The target is a DUF192 domain-containing protein from Alphaproteobacteria.

Target sequence: MNAIFRKAGLALGLSLLAFSAVAQESEDLATIVSGDLRHEFTVEVVDTDETRSRGLMFVEELAPDAGMLFDFFEERPVAFWMQNTLIPLDMLFIKSDGEIARIHENAVPMDRTAIPSGEPVRFVLEIPGGRSAELGLEAGDTLEHPRVGTEAEAAVE

Starting nanobody, numbered sequentially along the chain: EVQLVESGGGVVQPGGSLRLSCAASGFTLSNYDMSWVRQAPGKGPEWVSYIFSGDDGKRYADSVKGRFTISRDNSKNTLYLQMNSLRPEDTALYYCAKPARVMLGGTVGLSSQGTLVTVSS

Predicted starting complex, target first:
């Protein structure tokens, strides 16, 4: 597994080169706003059928502030399962405006029971199992990410 | 129209070898991660091997490491599992799959129907 290991490079450029990382609105950063608190996650964005299908399969470790952001480009009912997934995950089901609709905590490794979004969503953020409870994240909290508020333009591609 | 069709199962003695094939139609196999799964009598499915798209890497269950090799031939749109040093506990229905973490629009992953491998003396 190699896709998750890219997350720190842009953040480390904050010294004298911070302007380029900030000016480009890095897709590697997903922030969950919960009340007055901001929780930053370094993410890999997956937005093709193949990359979404792979997800975090066979990943053996995920840092506490790391995650994967699934983008479906439009709201739709989705379901996930833990096929070939070796570590527990929290799944945040997120509407197109960034509102968390539902959190599924501590999805069980290798469990092939479907975990539905409950309502149409555009994004799913996967983070280490237990992190949402540890940070007090809940439905109604908000994702900030460059992709929030974009439409159709990515789907055309 | 999208199909996975496997072949190559049979009866073999312990220590023997078999090669399973899985022909894909309706999609380009090299664009997707692919997997072999087995199900022994009375047990649930067990993941056996996985190959990343573009041959980026291969993964094996601990029970088969060093004995099984996953590969594919893109010109034939076919996935393979070379099984060497077979043991009685390898007896199972083997099938290939296009795995998925996400289920959209009623579409789940795709799998073949399976080919039986029996390892016995």
């Amino acid at each position: 597994m190699n896709a998750i290991f890219r997350k720190a490079g842009l953040a480390l450029g904050l010294s004298l080169l911070a302007f380029s990382a900030v000016a480009q609105e890095s897709e590697d950063l997903a922030t969950i706003v919960s009340g007055d608190l901001r929780h930053e996650f370094t993410v890999e964005v997956v937005d093709t059928d193949e990359t979404r299908s792979r997800g975090l399969m066979f990943v053996e470790e995920l840092a506490p502030d790391a995650g994967m952001l699934f983008d479906f480009f439009e709201e739709r009912p989705v379901a996930f399962w833990m096929q070939n997934t070796l570590i527990p995950l929290d799944m945040l089901f997120i509407k197109s405006d960034g509102e968390i609709a539902r959190i599924h905590e501590n999805a069980v490794p290798m469990d092939r029971t479907a975990i539905p979004s409950g309502e149409p969503v555009r994004f799913v953020l996967e983070i280490p199992g237990g992190r949402s409870a540890e940070l007090g994240l809940e439905a109604g909290d908000t994702l900030e990410h460059p992709r929030v508020g974009t439409e159709a333009e990515a789907a055309v591609e | 129209e999208v199909q996975l069709v496997e072949s190559g199962g049979g009866v073999v003695q312990p220590g023997g070898s078999l090669r399973l094939s899985c022909a894909a139609s309706g999609f380009t196999l090299s664009n997707y991660d692919m997997s072999w799964v087995r199900q022994a009598p009375g047990k649930g499915p067990e993941w056996v091997s996985y190959i990343f798209s573009g041959d980026d890497g291969k993964r094996y269950a601990d029970s088969v490491k060093g004995r099984f090799t996953i590969s594919r031939d893109n010109s034939k749109n076919t996935l393979y599992l070379q099984m060497n040093s077979l043991r009685p506990e390898d007896t199972a229905l083997y099938y290939c799959a296009k795995p998925a973490r996400v289920m959209l629009g009623g579409t789940v992953g795709l799998s073949s129907q399976g080919t039986l491998v029996t390892v016995s003396s």

All structures and outcomes described here are computed predictions, not experimental measurements.

## Trial 1

The binder receives isoleucine in place of Phe52, tryptophan in place of Arg59 and valine in place of Met103. On the target, Phe52 touches Arg54, Arg59 touches Phe58, and Met103 lies against Ala79, Phe80, Trp81 and Ala114.

The variant is predicted to perform worse than the starting design. No reliable complex emerges, so the cause is uncertain, though valine may be too short to cover methionine's patch.

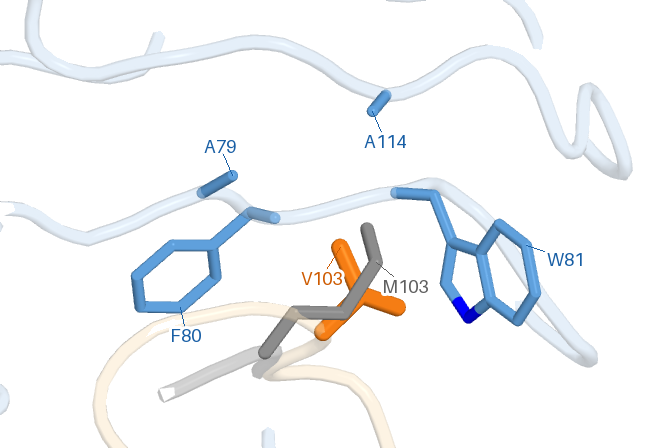
Valine (orange) in place of Met103 (gray), with target Ala79, Phe80, Trp81 and Ala114 (blue). The close-ups each come from a single predicted structure, whose polar contacts are dashed; a bond that most other predictions lack is treated as absent in the text.

## Trial 2

The mutations are isoleucine in place of Tyr32, valine in place of Ser53 and glycine in place of Arg101. Tyr32 grazes target Asp49 and Glu50, and binder Ser53 hydrogen-bonds to target Arg54. Arg101 hydrogen-bonds to target Ser53, Trp81 and Thr85 and forms a salt bridge with Glu126.

Of the two, the starting design is the better predicted binder. The variant has no convincing placement, plausibly because glycine removes a heavily engaged side chain and loosens the loop.

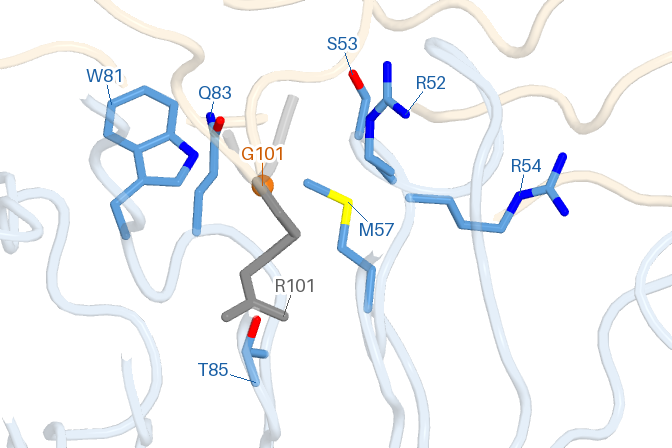
Glycine in place of Arg101, with target Ser53, Met57, Trp81 and Thr85.

## Trial 3

This trial puts lysine in place of Arg59 and alanine in place of both Arg101 and Val102. The arginines reach target Phe58 and Glu126 respectively, while Val102 nestles among target Arg52, Phe70, Phe72 and Phe80.

The predicted effect is to weaken binding, and the complex is poorly defined. Alanine probably neither reaches the acid nor fills the aromatic cluster.

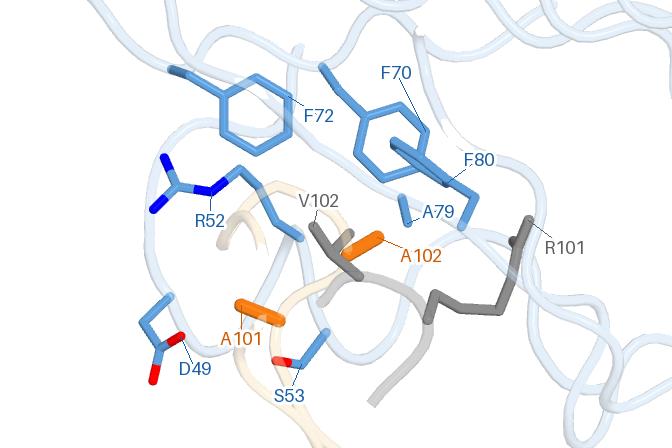
Alanine in place of Arg101 and Val102, overlaid on the earlier pose, with target Phe70, Phe72 and Phe80.

## Trial 4

The single mutation is serine in place of Ala100, whose backbone hydrogen-bonds to target Trp81 and Gln83.

It is predicted to favor complex formation strongly and is carried forward. Ser100 keeps the Trp81 bond, though not that to Gln83, and now touches and hydrogen-bonds to target Ser53. Binder Tyr32 also settles against target Glu50, and binder Lys98 pairs with target Asp49. The added hydroxyl likely helps by finding a polar partner with little extra bulk.

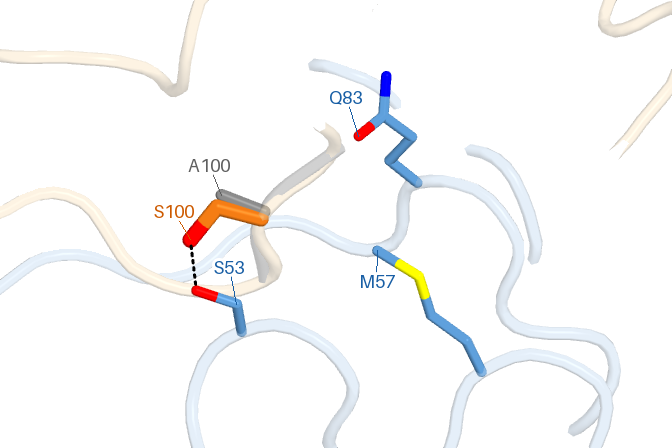
Serine in place of Ala100, with target Ser53, Met57 and Gln83.

## Trial 5

The binder takes alanine in place of both Phe52 and Ser100, and lysine in place of Leu104. On the target, Phe52 touches Arg54 and Phe58, Ser100 bonds to Ser53, and Leu104 meets Phe72, Arg76 and Val78.

The expected result is a far poorer binder than the best design so far, with no dependable structure. Losing the hydroxyl and the ring may contribute, as may a positive charge near target Arg76.

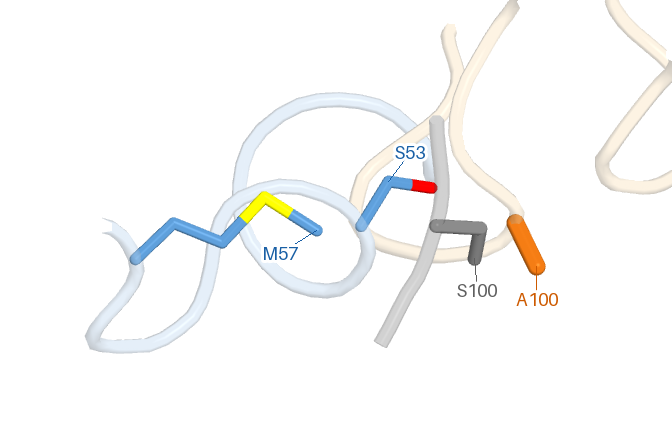
Alanine in place of Ser100, overlaid on the earlier pose, with target Ser53 and Met57.

## Trial 6

The mutations are asparagine in place of Asp33 and lysine in place of both Arg101 and Gly105. Asp33 and Arg101 form salt bridges with target Arg54 and Glu126 respectively, and Gly105 brushes target Pro77.

Against the target, this variant is predicted to perform far worse than the best design so far. Its placement is uncertain, but neutral asparagine cannot keep a salt bridge, which is one possible cost.

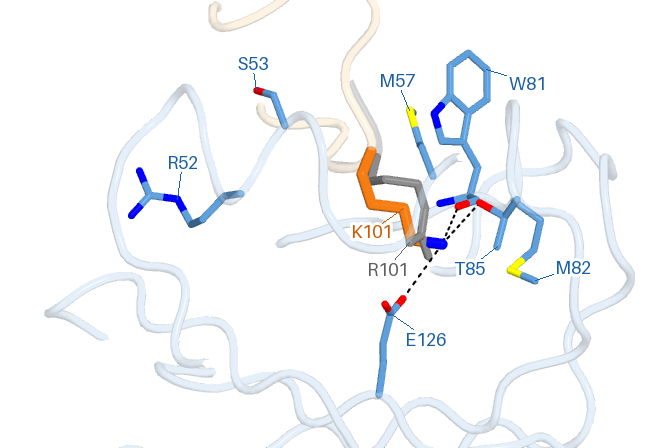
Lysine in place of Arg101, with target Trp81, Thr85 and Glu126.

## Trial 7

This trial puts histidine in place of Tyr32, which rests on target Glu50, and proline in place of Val108, which rests on target Trp81.

Between this variant and the best design so far, the better predicted binder is the variant, so both mutations stay. His32 adds a hydrogen bond to Glu50, while Pro108 makes no lasting contact. Binder Ser53 loses its hydrogen bonds to target Glu50 and Arg54, and binder Lys98 loses its salt bridge. Histidine's bond may outweigh these losses, or proline may usefully stiffen the loop.

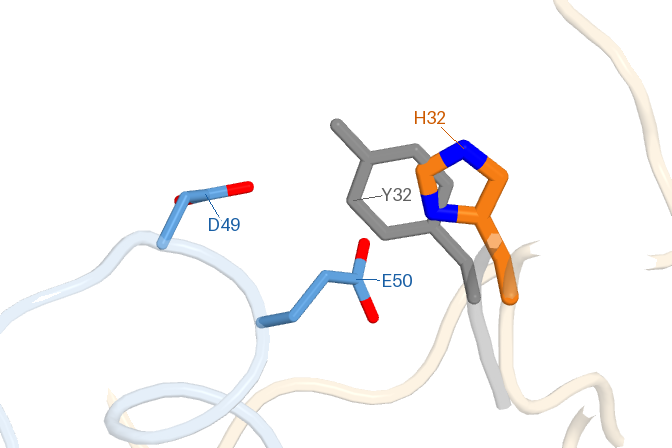
Histidine in place of Tyr32, with target Asp49 and Glu50.

## Trial 8

The binder receives asparagine in place of His32, serine in place of Arg101 and tryptophan in place of Met103. Their target partners include Glu50 for His32, Thr85 and Glu126 for Arg101, and Trp81 for Met103.

Together the mutations greatly weaken predicted binding. Asn32 only skims Glu50, Ser101 loses Thr85 and Glu126, and Trp103 loses Trp81. The hydrogen bonds between the two backbones persist, which suggests that they cannot compensate for missing side-chain contacts.

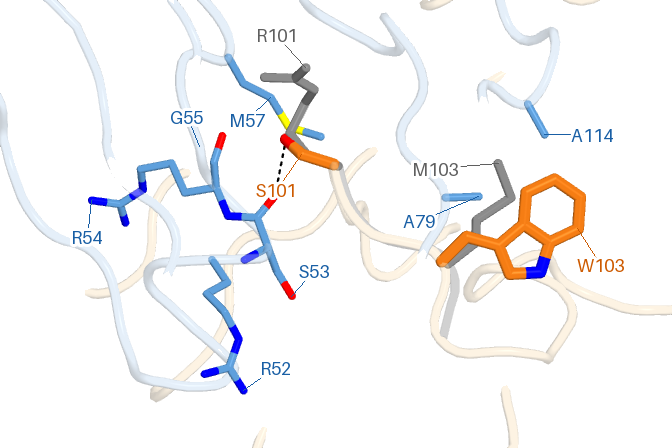
Serine in place of Arg101 and tryptophan in place of Met103, with target Ser53, Arg54, Ala79 and Ala114.

## Trial 9

The mutations are leucine in place of Arg101, the partner of target Thr85 and Glu126, and threonine in place of Pro108, which has no regular partner.

They are predicted to disfavor complex formation strongly, and no trustworthy arrangement emerges. Leucine's hydrocarbon side chain probably suits this polar site poorly, although the loss of proline may also count.

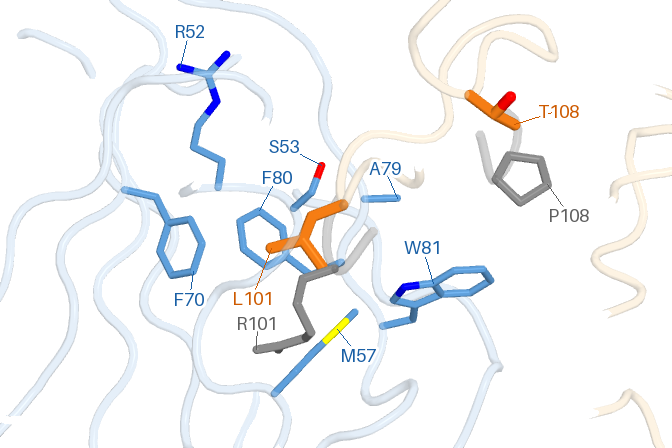
Leucine in place of Arg101 and threonine in place of Pro108, with target Ser53, Met57 and Trp81.

## Trial 10

This trial puts tryptophan in place of Arg59, leucine in place of Met103 and threonine in place of Pro108. Arg59 touches target Phe58, Met103 touches target Ala79, Trp81 and Ala114, and Pro108 has no persistent contact.

The variant is expected to be a far poorer binder than the best design so far. Yet the mutated positions keep the same partners. Binder Tyr50 leaves target Asn84, and binder Pro45 trades packing for a backbone hydrogen bond with target Arg112. These shifts do not explain so large a drop.

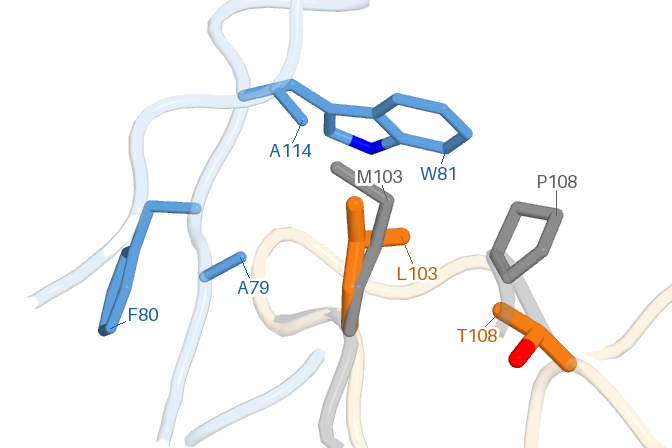
Leucine in place of Met103 and threonine in place of Pro108, with target Ala79, Trp81 and Ala114.

## Trial 11

The binder takes arginine in place of both Asp33 and Phe52, and glutamate in place of Arg59. Asp33 pairs with target Arg54, Arg59 touches target Phe58, and Phe52 contacts both.

The variant performs far worse in prediction than the best design so far and cannot be placed reliably. Two new positive charges beside Arg54 plausibly turn attraction into repulsion.

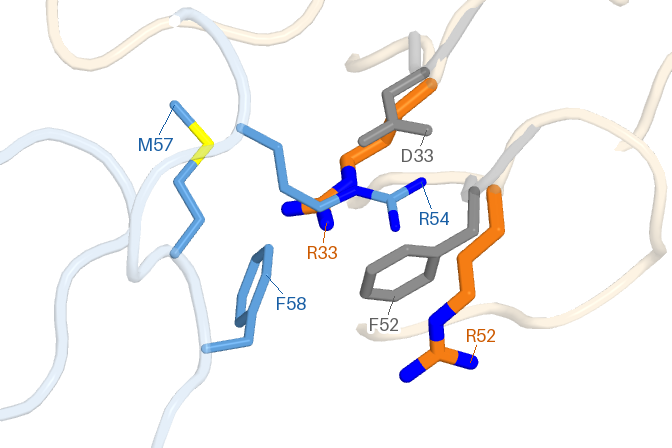
Arginine in place of Asp33 and Phe52, overlaid on the earlier pose, with target Arg54, Met57 and Phe58.

## Trial 12

The mutations are tyrosine in place of Phe52, lysine in place of Arg101 and isoleucine in place of Leu104. On the target, Phe52 meets Arg54 and Phe58, Arg101 meets Met57, Thr85 and Glu126 among others, and Leu104 meets Val78.

Of the two, the best design so far is much the better predicted binder. Lys101 keeps the polar bonds but shifts from Met57 to target Phe70 and Phe80, and Ile104 gains a backbone bond to target Ala79. Binder Tyr52 loses Phe58, His32 its Glu50 bond, and Tyr50 its contact with target Asn84. Even conservative replacements apparently can disturb the wider fit.

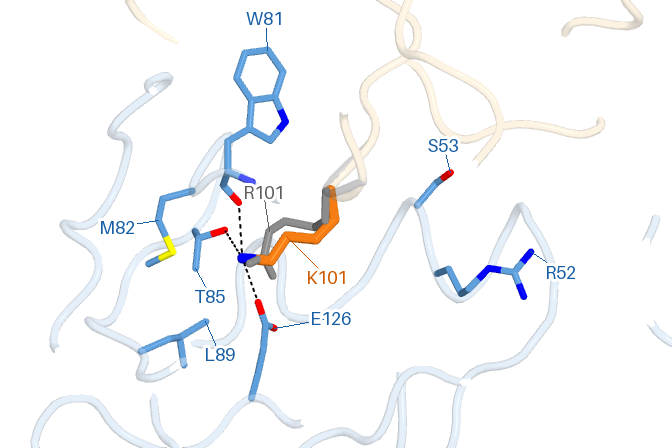
Lysine in place of Arg101, with target Trp81, Thr85, Leu89 and Glu126.

## Trial 13

The single mutation is tryptophan in place of Asp33, the salt-bridge partner of target Arg54.

Its computed effect is to weaken binding greatly. Trp33 lies against target Arg54, Met57 and Phe58, and binder Leu104 gains contacts, but the salt bridge disappears. Binder Tyr50 loses target Met57 and Asn84, and binder Arg59 loses Phe58. The large ring seems to sacrifice a charge pair while crowding out its neighbors.

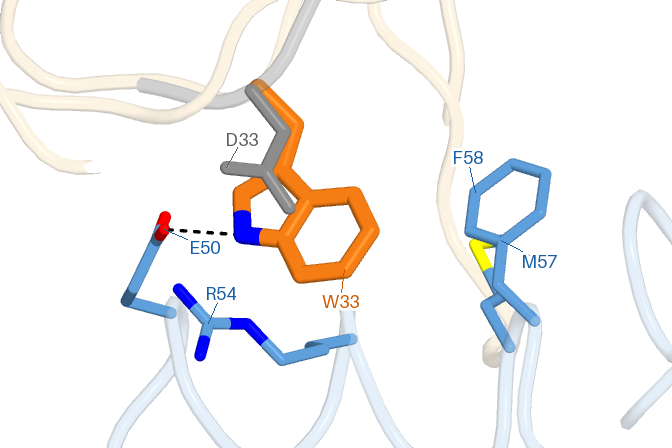
Tryptophan in place of Asp33, with target Glu50, Arg54, Met57 and Phe58.

## Trial 14

This trial puts serine in place of Gly57, leucine in place of Met103 and proline in place of Gly109. Neither glycine consistently touches the target, while Met103 covers target Ala79, Trp81 and Ala114.

The mutations are predicted to favor complex formation, and all are kept. Leu103 preserves methionine's contacts, Pro109 gains one with Trp81, and Ser57 stays unengaged. Proline's packing and rigidity may help, but no mutation is isolated. Leucine's presence here suggests that the loss in trial 10 stems from the other mutations there.

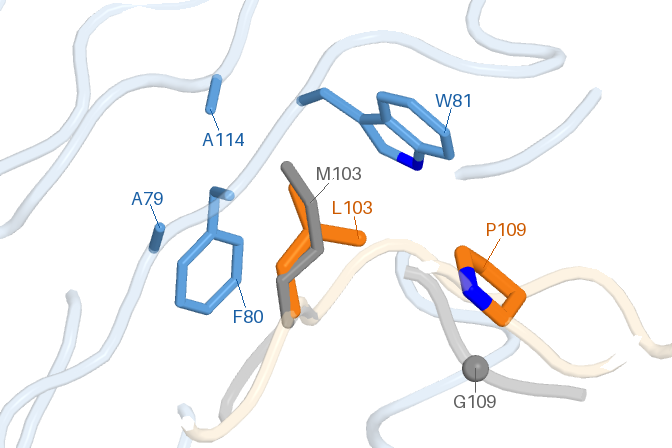
Leucine in place of Met103 and proline in place of Gly109, with target Ala79, Trp81 and Ala114.

## Trial 15

The binder receives lysine in place of Asn31, threonine in place of Ser100 and proline in place of Gly105. Asn31 grazes target Glu50, Ser100 hydrogen-bonds to target Ser53, Trp81 and Gln83, and Gly105 has no stable partner.

The expected result is a better binder than the best design so far, and it is carried forward. Lys31 still only grazes Glu50, Thr100 retains serine's bonds, and Pro105 rests on target Pro77. The gain may reflect this new contact or a less flexible loop.

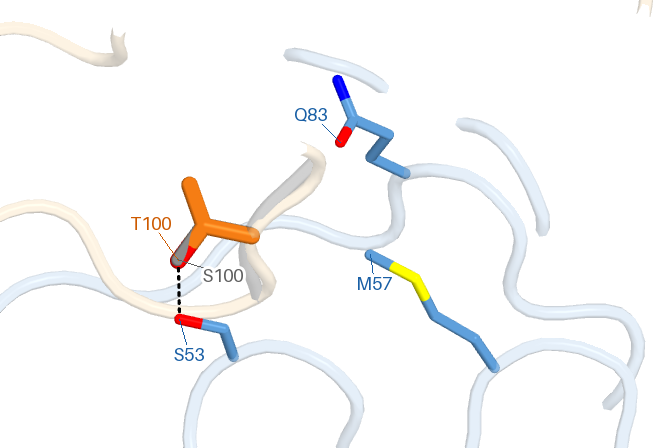
Threonine in place of Ser100, with target Ser53, Met57 and Gln83.

## Trial 16

The single mutation is tryptophan in place of Leu103, which touches target Ala79, Trp81 and Ala114.

The variant is predicted to perform worse than the best design so far. Trp103 keeps Ala79 and Ala114 but loses Trp81, as in trial 8. The rigid ring probably fits this patch less well than an aliphatic chain.

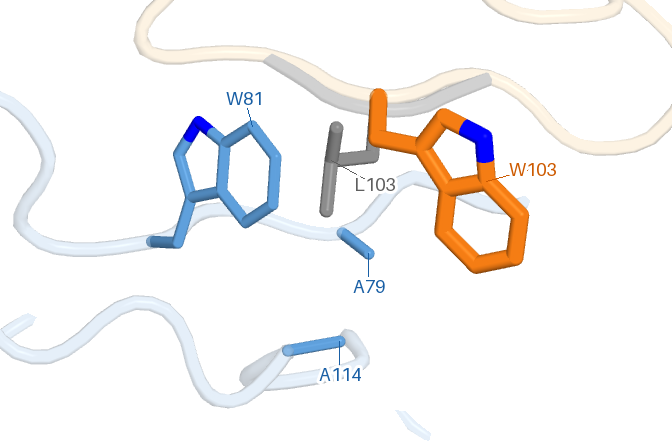
Tryptophan in place of Leu103, with target Ala79, Trp81 and Ala114.

## What the target wants

The best design overall comes from trial 15 and is predicted to bind far better than the starting nanobody.

Final sequence: EVQLVESGGGVVQPGGSLRLSCAASGFTLSKHDMSWVRQAPGKGPEWVSYIFSGDDSKRYADSVKGRFTISRDNSKNTLYLQMNSLRPEDTALYYCAKPTRVLLPGTPPLSSQGTLVTVSS

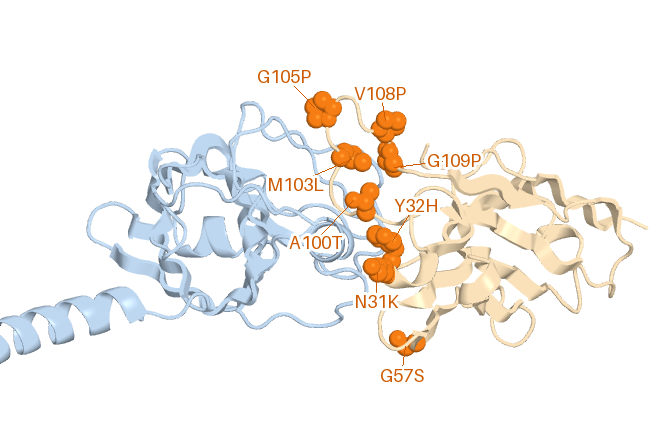
The final complex, with the target pale blue, the binder pale orange and side chains that differ from the start as orange spheres.

The predictions favor a binder loop that hydrogen-bonds to the target backbone and carries well-matched side chains. Position 100 benefits from a small hydroxyl-bearing residue facing target Ser53, the only gain traced to a single mutation. Arginine at 101 reaches target Thr85 and Glu126, valine at 102 meets the phenylalanine cluster, and leucine or methionine suits 103.

Outside this loop, they favor Asp33 opposite target Arg54, and the best design retains Phe52 and Arg59 against target Phe58. Histidine at 32 and prolines at 105, 108 and 109 accompany gains, though always alongside other mutations.

The predictions argue against tryptophan at 33 or 103 and, less directly, against positive charge near target Arg54. They also discourage replacing Arg101: every variant lacking it fares worse, although each carries other mutations too.